# Side-chain edits in a minibinder against a pyridoxamine 5'-phosphate oxidase family protein

The target was a pyridoxamine 5'-phosphate oxidase family protein from Propionibacteriales, possibly a single domain of it. All structures and binding outcomes came from computed models of the target with its 63-residue binder, and none was measured.

Target sequence: MARYGHLSELDVEECRHLLRGRTVGRVGWTSSSGPQILPVTYTLAGDAIVFRVRPGSRLGELAEATEVSFQVDDLDDETRTGWSVLVTGRSGPWTGAVGEEPQPWAPGERPLVIGIEPDVITGRSVAAD

Starting binder: MREYSREELERILEELLNSPYGPFIKALMETLKGMSDEEIDELLDEYGFDSPEFRQAVKEALS

Computed backbone of the complex, before any changes:
């Protein structure tokens, strides 16, 4: 028999805490060529989600104001526990201060900075009983 | 341009997965799974991954 965990809805401050503890998320949006979901390395600037992209890339489309989803999780298949945070909001160019950033993983420059302003933040977690 | 053995390519990828960039590389490989070699090259271009050994390692791991 499978063991069932305890599912909880996370409040907004718990969600923000979890977002601060991670560096990789996935951004989703509707592109002219269909729906897109792509990973980004991000940081937070206040409540905004901030990441760097190449101007000519698919992710570069987000410099135009776009409705987006942004998702971060940490799931453990073996224990069947973890959490997921979903942010819905609007993208655009980011001109504000950017805090501490992860080191670049490739030599190419990514001068275009995208910010997502959150509209709704929701989250769920599963813990063992 | 040097051709890499399967074992060399596995080491390259393992080193990156164990680096501070590991979480991003894992997410990227999950995104690339099921794509053709052409689609992989196109997306890696967009992220700025120009390393031939990295591209070979990714394609071998996903094949």
């Amino acid at each position: 028999m499978a063991r069932y965990g305890h599912l909880s809805e996370l409040d907004v401050e718990e969600c923000r805490h979890l977002l601060r503890g991670r560096t990789v998320g996935r951004v989703g949006w509707t592109s002219s060529s269909g729906p897109q979901i792509l990973p980004v390395t991000y940081t937070l600037a206040g409540d905004a989600i901030v990441f760097r992209v190449r101007p000519g890339s698919r992710l570069g489309e987000l410099a135009e104001a776009t409705e987006v989803s942004f998702q971060v999780d940490d799931l453990d298949d073996e224990t069947r526990t973890g959490w997921s945070v979903l942010v819905t909001g609007r993208s655009g160019p980011w001109t504000g201060a950017v805090g501490e950033e992860p080191q670049p993983w490739a030599p190419g420059e990514r001068p275009l900075v995208i910010g997502i302003e959150p509209d709704v933040i929701t989250g769920r977690s599963v813990a063992a009983d | 341009m040097r051709e890499y053995s399967r074992e060399e390519l596995e080491r390259i990828l393992e080193e990156l997965l164990n680096s501070p960039y590991g979480p991003f590389i894992k997410a990227l490989m999950e995104t690339l799974k099921g794509m053709s070699d052409e689609e992989i090259d196109e997306l890696l271009d967009e992220y700025g991954f120009d390393s031939p050994e990295f591209r070979q390692a990714v394609k071998e791991a996903l094949s």

The target site comprised a largely nonpolar strand surface (V24, L38, P39, V40), a loop bearing P104 and W105, and a positively charged stretch from R54 to L59. The binder met it mainly through its second and third helices. Each mutant was built from, and compared with, the template, meaning the best design up to that point.

## 1. Positions 45 and 47

The third helix received D to E at position 45 and Y to A at position 47. D45 had a backbone hydrogen bond to target R54. Y47 lay against target P39 and L59 and hydrogen-bonded with the P39 backbone and R110.

As a result of these edits, much predicted affinity was lost. E45 kept the backbone bond, but A47 only grazed R110. Removal of the ring and its hydroxyl was the likelier cause.

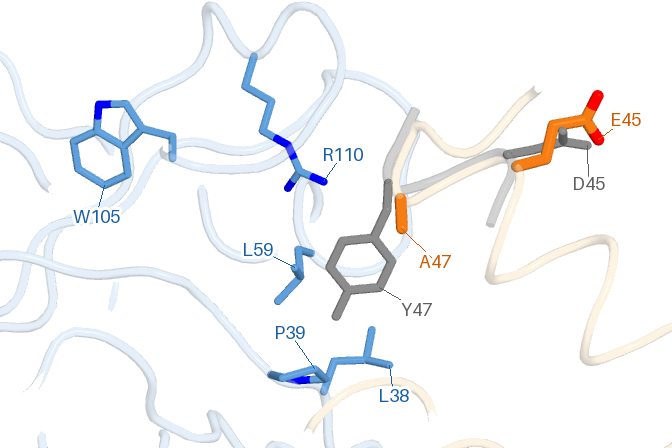
Y to A at position 47 and D to E at position 45 near target P39, L59 and R110, with old side chains gray, new ones orange and target residues blue. These views use one predicted model apiece and draw its polar contacts as dashes; the text counts only contacts that most of the models share.

## 2. Positions 21 and 29

The edits were Y to Q at position 21 and M to L at position 29, both in the second helix. Y21 rested on target Q103, P104 and W105, while M29 had no lasting contact.

In simulations, this mutant was predicted to bind more favorably, and it became the template. Q21 touched only W105, L29 stayed off the target, and binder F24 gained target V24. A smaller residue at 21 may have let the helix settle, or leucine may have stabilized it.

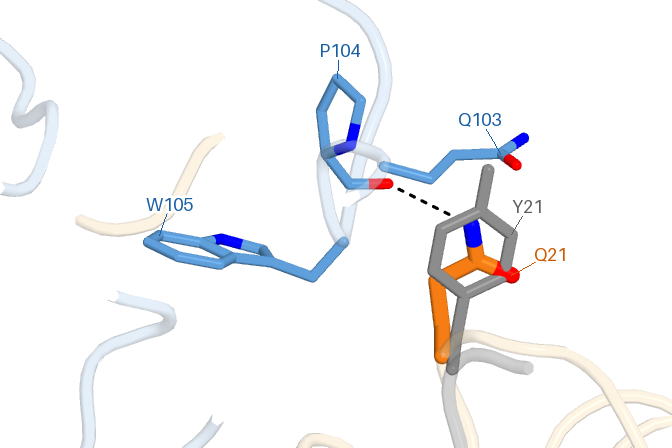
Y to Q at position 21 near target Q103, P104 and W105.

## 3. Positions 24, 33, 42 and 46

This mutant combined F to L at position 24, K to R at 33, E to A at 42 and E to D at 46. F24 covered target V24, P39, V40 and W105. K33 was free, and E42 grazed target R58. E46 touched target S57 and held R58 by a salt bridge and a hydrogen bond to its backbone.

Predicted binding stayed about where it was, and the template was kept. L24 retained P39 and V40, binder L28 reached P39, and D46 preserved both bonds to R58. The shorter side chains apparently did much the same work.

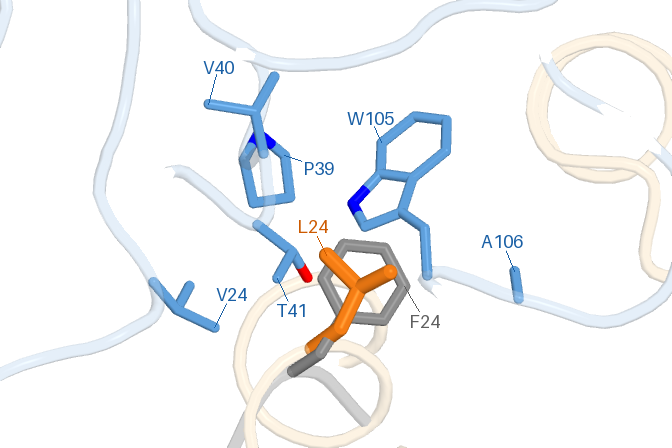
F to L at position 24 near target V24, P39, V40 and W105.

## 4. Positions 24 and 46

F to L at position 24, on the nonpolar strand surface, was paired with E to S at position 46, where glutamate had paired with target R58.

With these edits, modelled binding stayed essentially put, and neither was adopted. S46 hydrogen-bonded to target S57 and the backbone of R54, R58 and L59, while binder E42 took over the R58 salt bridge. Position 46 thus seemed able to do without charge when a neighbor supplied it.

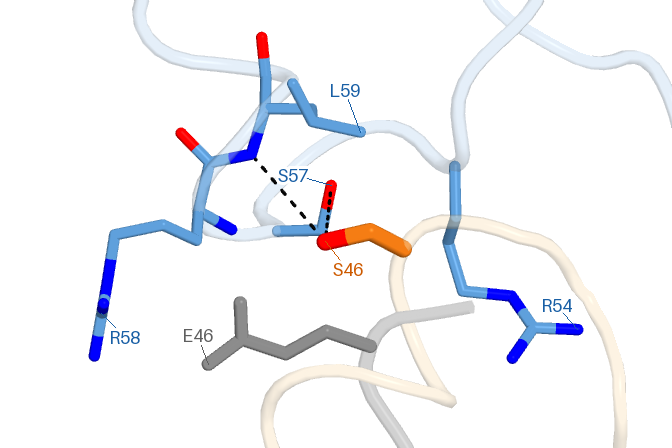
E to S at position 46 near target R54, S57, R58 and L59.

## 5. Positions 21, 28, 31 and 46

The edits were Q to E at position 21, L to I at 28, T to S at 31 and E to W at 46. Q21 touched target W105, T31 and, faintly, L28 touched P39, and E46 bonded to R58.

Following these edits, predicted binding was sharply reduced, and the binder could not be placed reliably. Tryptophan lacks the oxygen that accepted the backbone hydrogen bond, making it a plausible, unisolated cause.

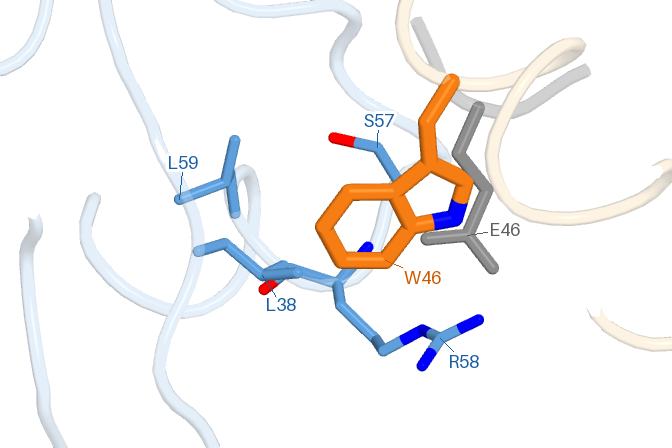
E to W at position 46, laid onto the earlier design's pose, near target S57, R58 and L59.

## 6. Positions 18, 21, 35 and 49

This mutant carried N to Q at position 18, Q to Y at 21, M to L at 35 and F to D at 49. N18 and M35 had no steady contacts, Q21 touched target W105, and loop residue F49 lay on W105 and A106.

The computed effect on binding was strongly detrimental. Y21 met P104 and W105, while D49 only brushed A106 and P107. A charge beside this nonpolar loop may have been costly, and the returning tyrosine may have contributed.

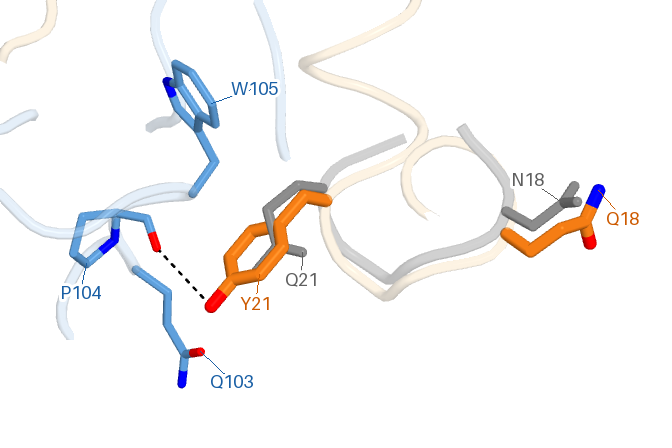
Q to Y at position 21 and N to Q at position 18, with target Q103, P104 and W105.

## 7. Positions 23 and 46

The edits were P to Y at position 23, which grazed target V24, and E to L at position 46, which engaged target S57 and R58.

As a result, predicted affinity fell steeply, and no dependable binding arrangement emerged. Leucine could supply neither hydrogen bond nor salt bridge, although replacing proline might also have disturbed the second helix.

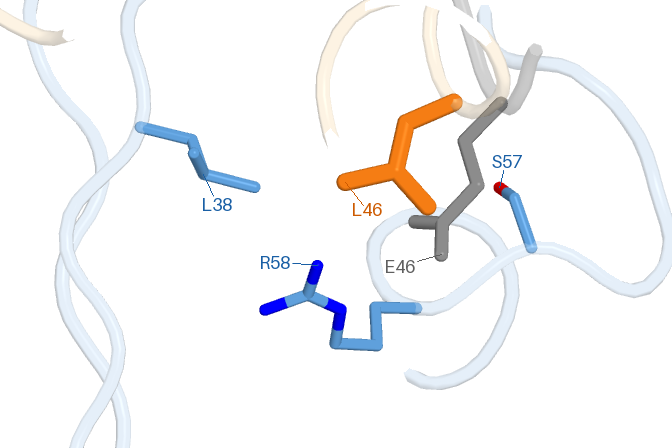
E to L at position 46 near target L38, S57 and R58.

## 8. Positions 1, 24, 46 and 49

This mutant combined M to S at position 1, F to L at 24, E to D at 46 and F to I at 49. M1 was free, F24 covered the strand surface and target W105, E46 held R58, and F49 touched W105 and A106.

In simulations of the complex, its predicted binding was more favorable, and it became the template. L24 and D46 behaved as in mutant 3, and L28 again reached target P39. I49 left the target, while binder D50 formed a salt bridge with target R54. Since the edits at 24 and 46 had earlier appeared in a neutral mutant, a rearranged loop around position 49 was one possible explanation.

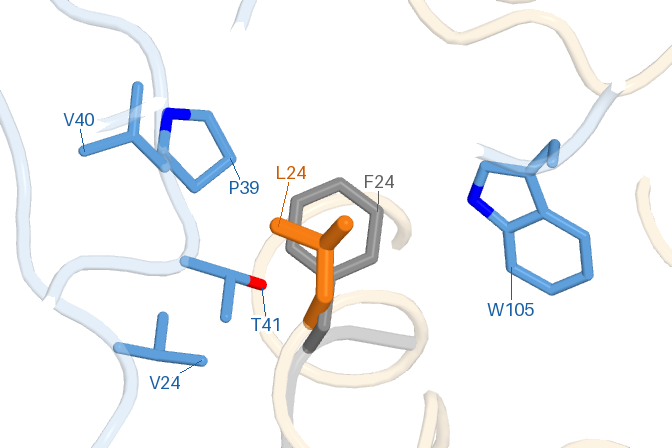
F to L at position 24 near target P39, V40, T41 and W105.

## 9. Positions 28 and 46

The edits were L to F at position 28, which lay on target P39, and D to R at position 46, which paired with target R58.

Predicted binding got far worse, and the binder's placement became uncertain. Arginine would face like charges on target R54 and R58, and phenylalanine may have crowded P39.

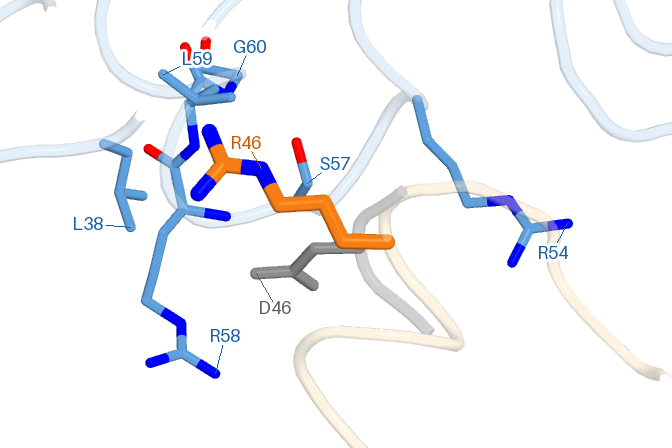
D to R at position 46, laid onto the earlier design's pose, near target R54, S57 and R58.

## 10. Positions 51 and 60

The edits were S to A at position 51, in a loop, and E to F at position 60, in the fourth helix. Neither original residue touched the target steadily.

With these edits, modelled binding went up, and the mutant became the template. Both new residues stayed off the target, but binder E42 gained a salt bridge with target R58, and binder L43 settled against that arginine. Any benefit was probably indirect, through the binder's own fold.

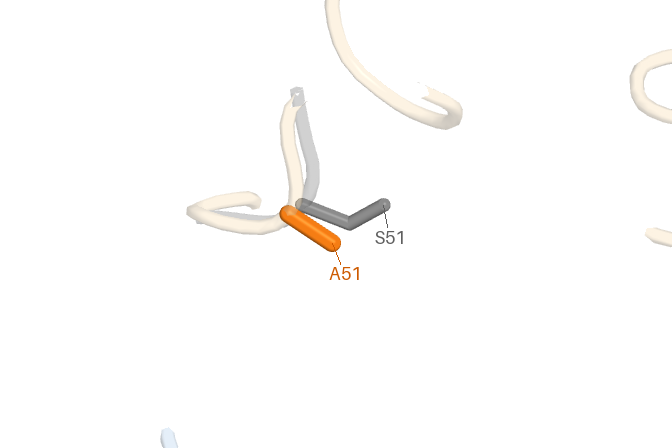
S to A at position 51, with no target residue close enough to be drawn.

## 11. Positions 24, 39, 43 and 45

This mutant carried L to I at position 24, E to K at 39, L to E at 43 and D to S at 45. In the template, L24 touched target V24, P39, V40 and P104. E39 paired with target R58, L43 lay on L38 and R58, and D45 had its backbone bond to R54.

Following these edits, predicted binding was greatly reduced. I24 lost P104, and S45 still bonded to R54. K39 put positive charge near R58, E43 scarcely reached L38, and binder E42 and D46 lost their salt bridges. Disruption around R58 was the likely cause.

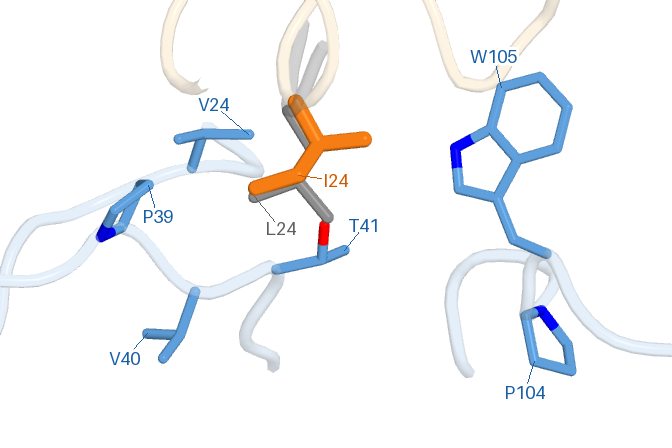
L to I at position 24 near target V24, P39, V40 and P104.

## 12. Positions 42 and 49

The edits were E to A at position 42, a salt-bridge partner of target R58, and I to F at position 49, which had no lasting contact.

The computed effect on binding was detrimental. Neither new residue engaged the target. The missing salt bridge may have mattered, although A42 had been tolerated in mutant 3, whose template lacked that bridge.

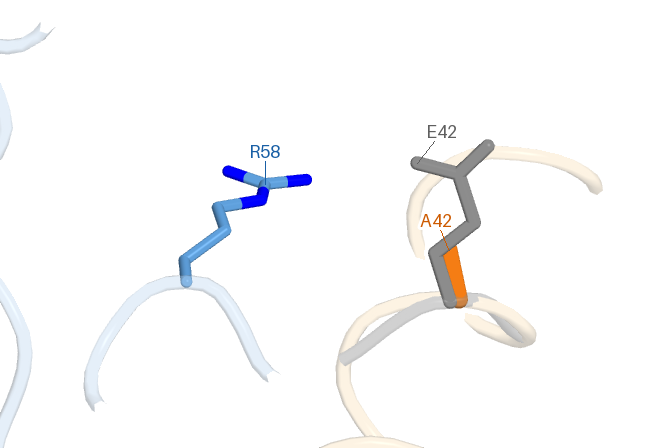
E to A at position 42 near target R58.

## 13. Positions 49 and 52

I to F at position 49 was combined with P to E at position 52, at the start of the fourth helix. Neither original residue held the target.

As a result, predicted affinity was lost. The new residues also stayed off the target, so contacts did not explain the decline.

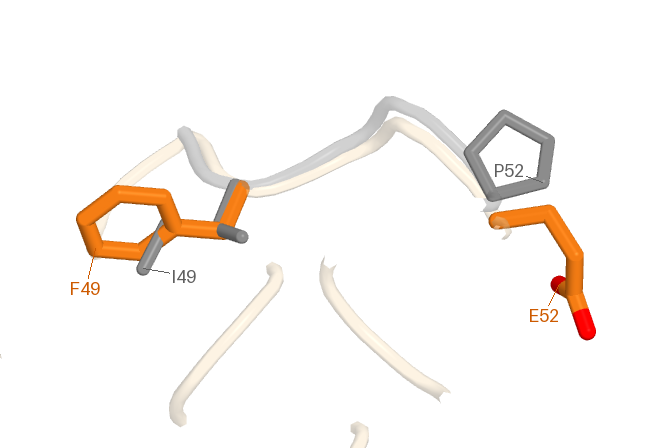
I to F at position 49 and P to E at position 52, with no target residue close enough to be drawn.

## 14. Positions 42 and 52

The edits were E to A at position 42, which paired with target R58, and P to E at position 52, which had no contact.

In simulations, this mutant was predicted to bind less favorably than the template. Binder D46 also lost its salt bridge to R58. New contacts from binder Q21 to target Q103 and from I49 to W105 apparently did not compensate.

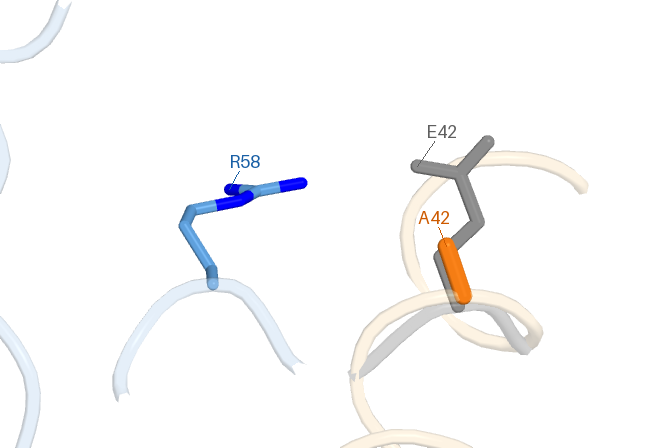
E to A at position 42 beside target R58.

## 15. Positions 16 and 49

The edits were L to Y at position 16, in the first helix, and I to F at position 49. Neither original residue had a steady contact.

Predicted binding stayed roughly where it was, and the template was kept. F49 brushed target P104, while binder E42 and L43 let go of R58. This suggested that the E42 salt bridge was not indispensable, and that F49 was not necessarily behind the declines in mutants 12 and 13.

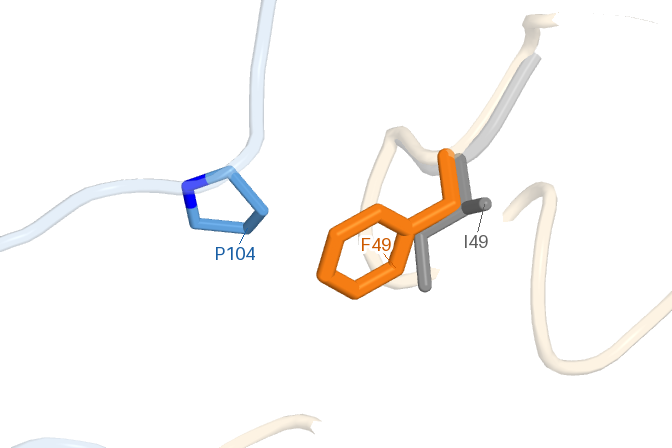
I to F at position 49 near target P104.

## 16. Positions 24, 30, 42 and 46

This mutant combined L to A at position 24, E to D at 30, E to Q at 42 and D to T at 46. L24 covered the strand surface, E30 grazed target R26, and E42 and D46 paired with R58.

With these edits, modelled binding dropped sharply, and no trustworthy placement was found. Shrinking the nonpolar contact while removing negative charge near R58 probably weakened both parts of the interface.

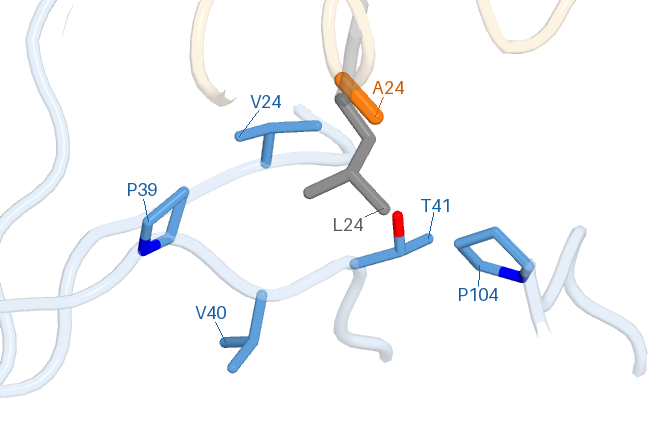
L to A at position 24, laid onto the earlier design's pose, near target V24, P39, V40 and P104.

## Overall result

The best design was mutant 10, which also carried the edits of mutants 2 and 8. It had a confidently modelled interface and was predicted to bind far better than the starting binder.

Final binder: SREYSREELERILEELLNSPQGPLIKALLETLKGMSDEEIDELLDDYGIDAPEFRQAVKFALS

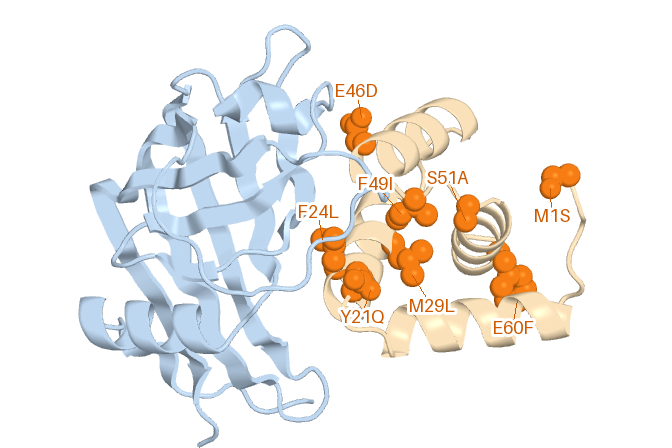
The whole final complex, with the target pale blue, the binder pale orange and side chains that differ from the start as orange spheres.

The predictions favored a nonpolar face over target P39, formed by binder L24 (phenylalanine also served), A27 and L28, with L43 against target L38. They also favored Y47, whose ring lay on target P39 and L59 and which hydrogen-bonded to the P39 backbone.

Around target R58, the models favored acidic residues at binder positions 39, 42 and 46, with D50 facing target R54. Position 46 accepted aspartate, glutamate or serine, all of which bonded to the target backbone. Away from the interface, A51 with F60 was favored as a pair.

Because edits always came in groups, the warnings remained inferences. The predictions argued against positive charge near target R58, bulky nonpolar residues at 46, alanine at 24 or 47, negative charge at 43 or 49, and glutamate in place of P52.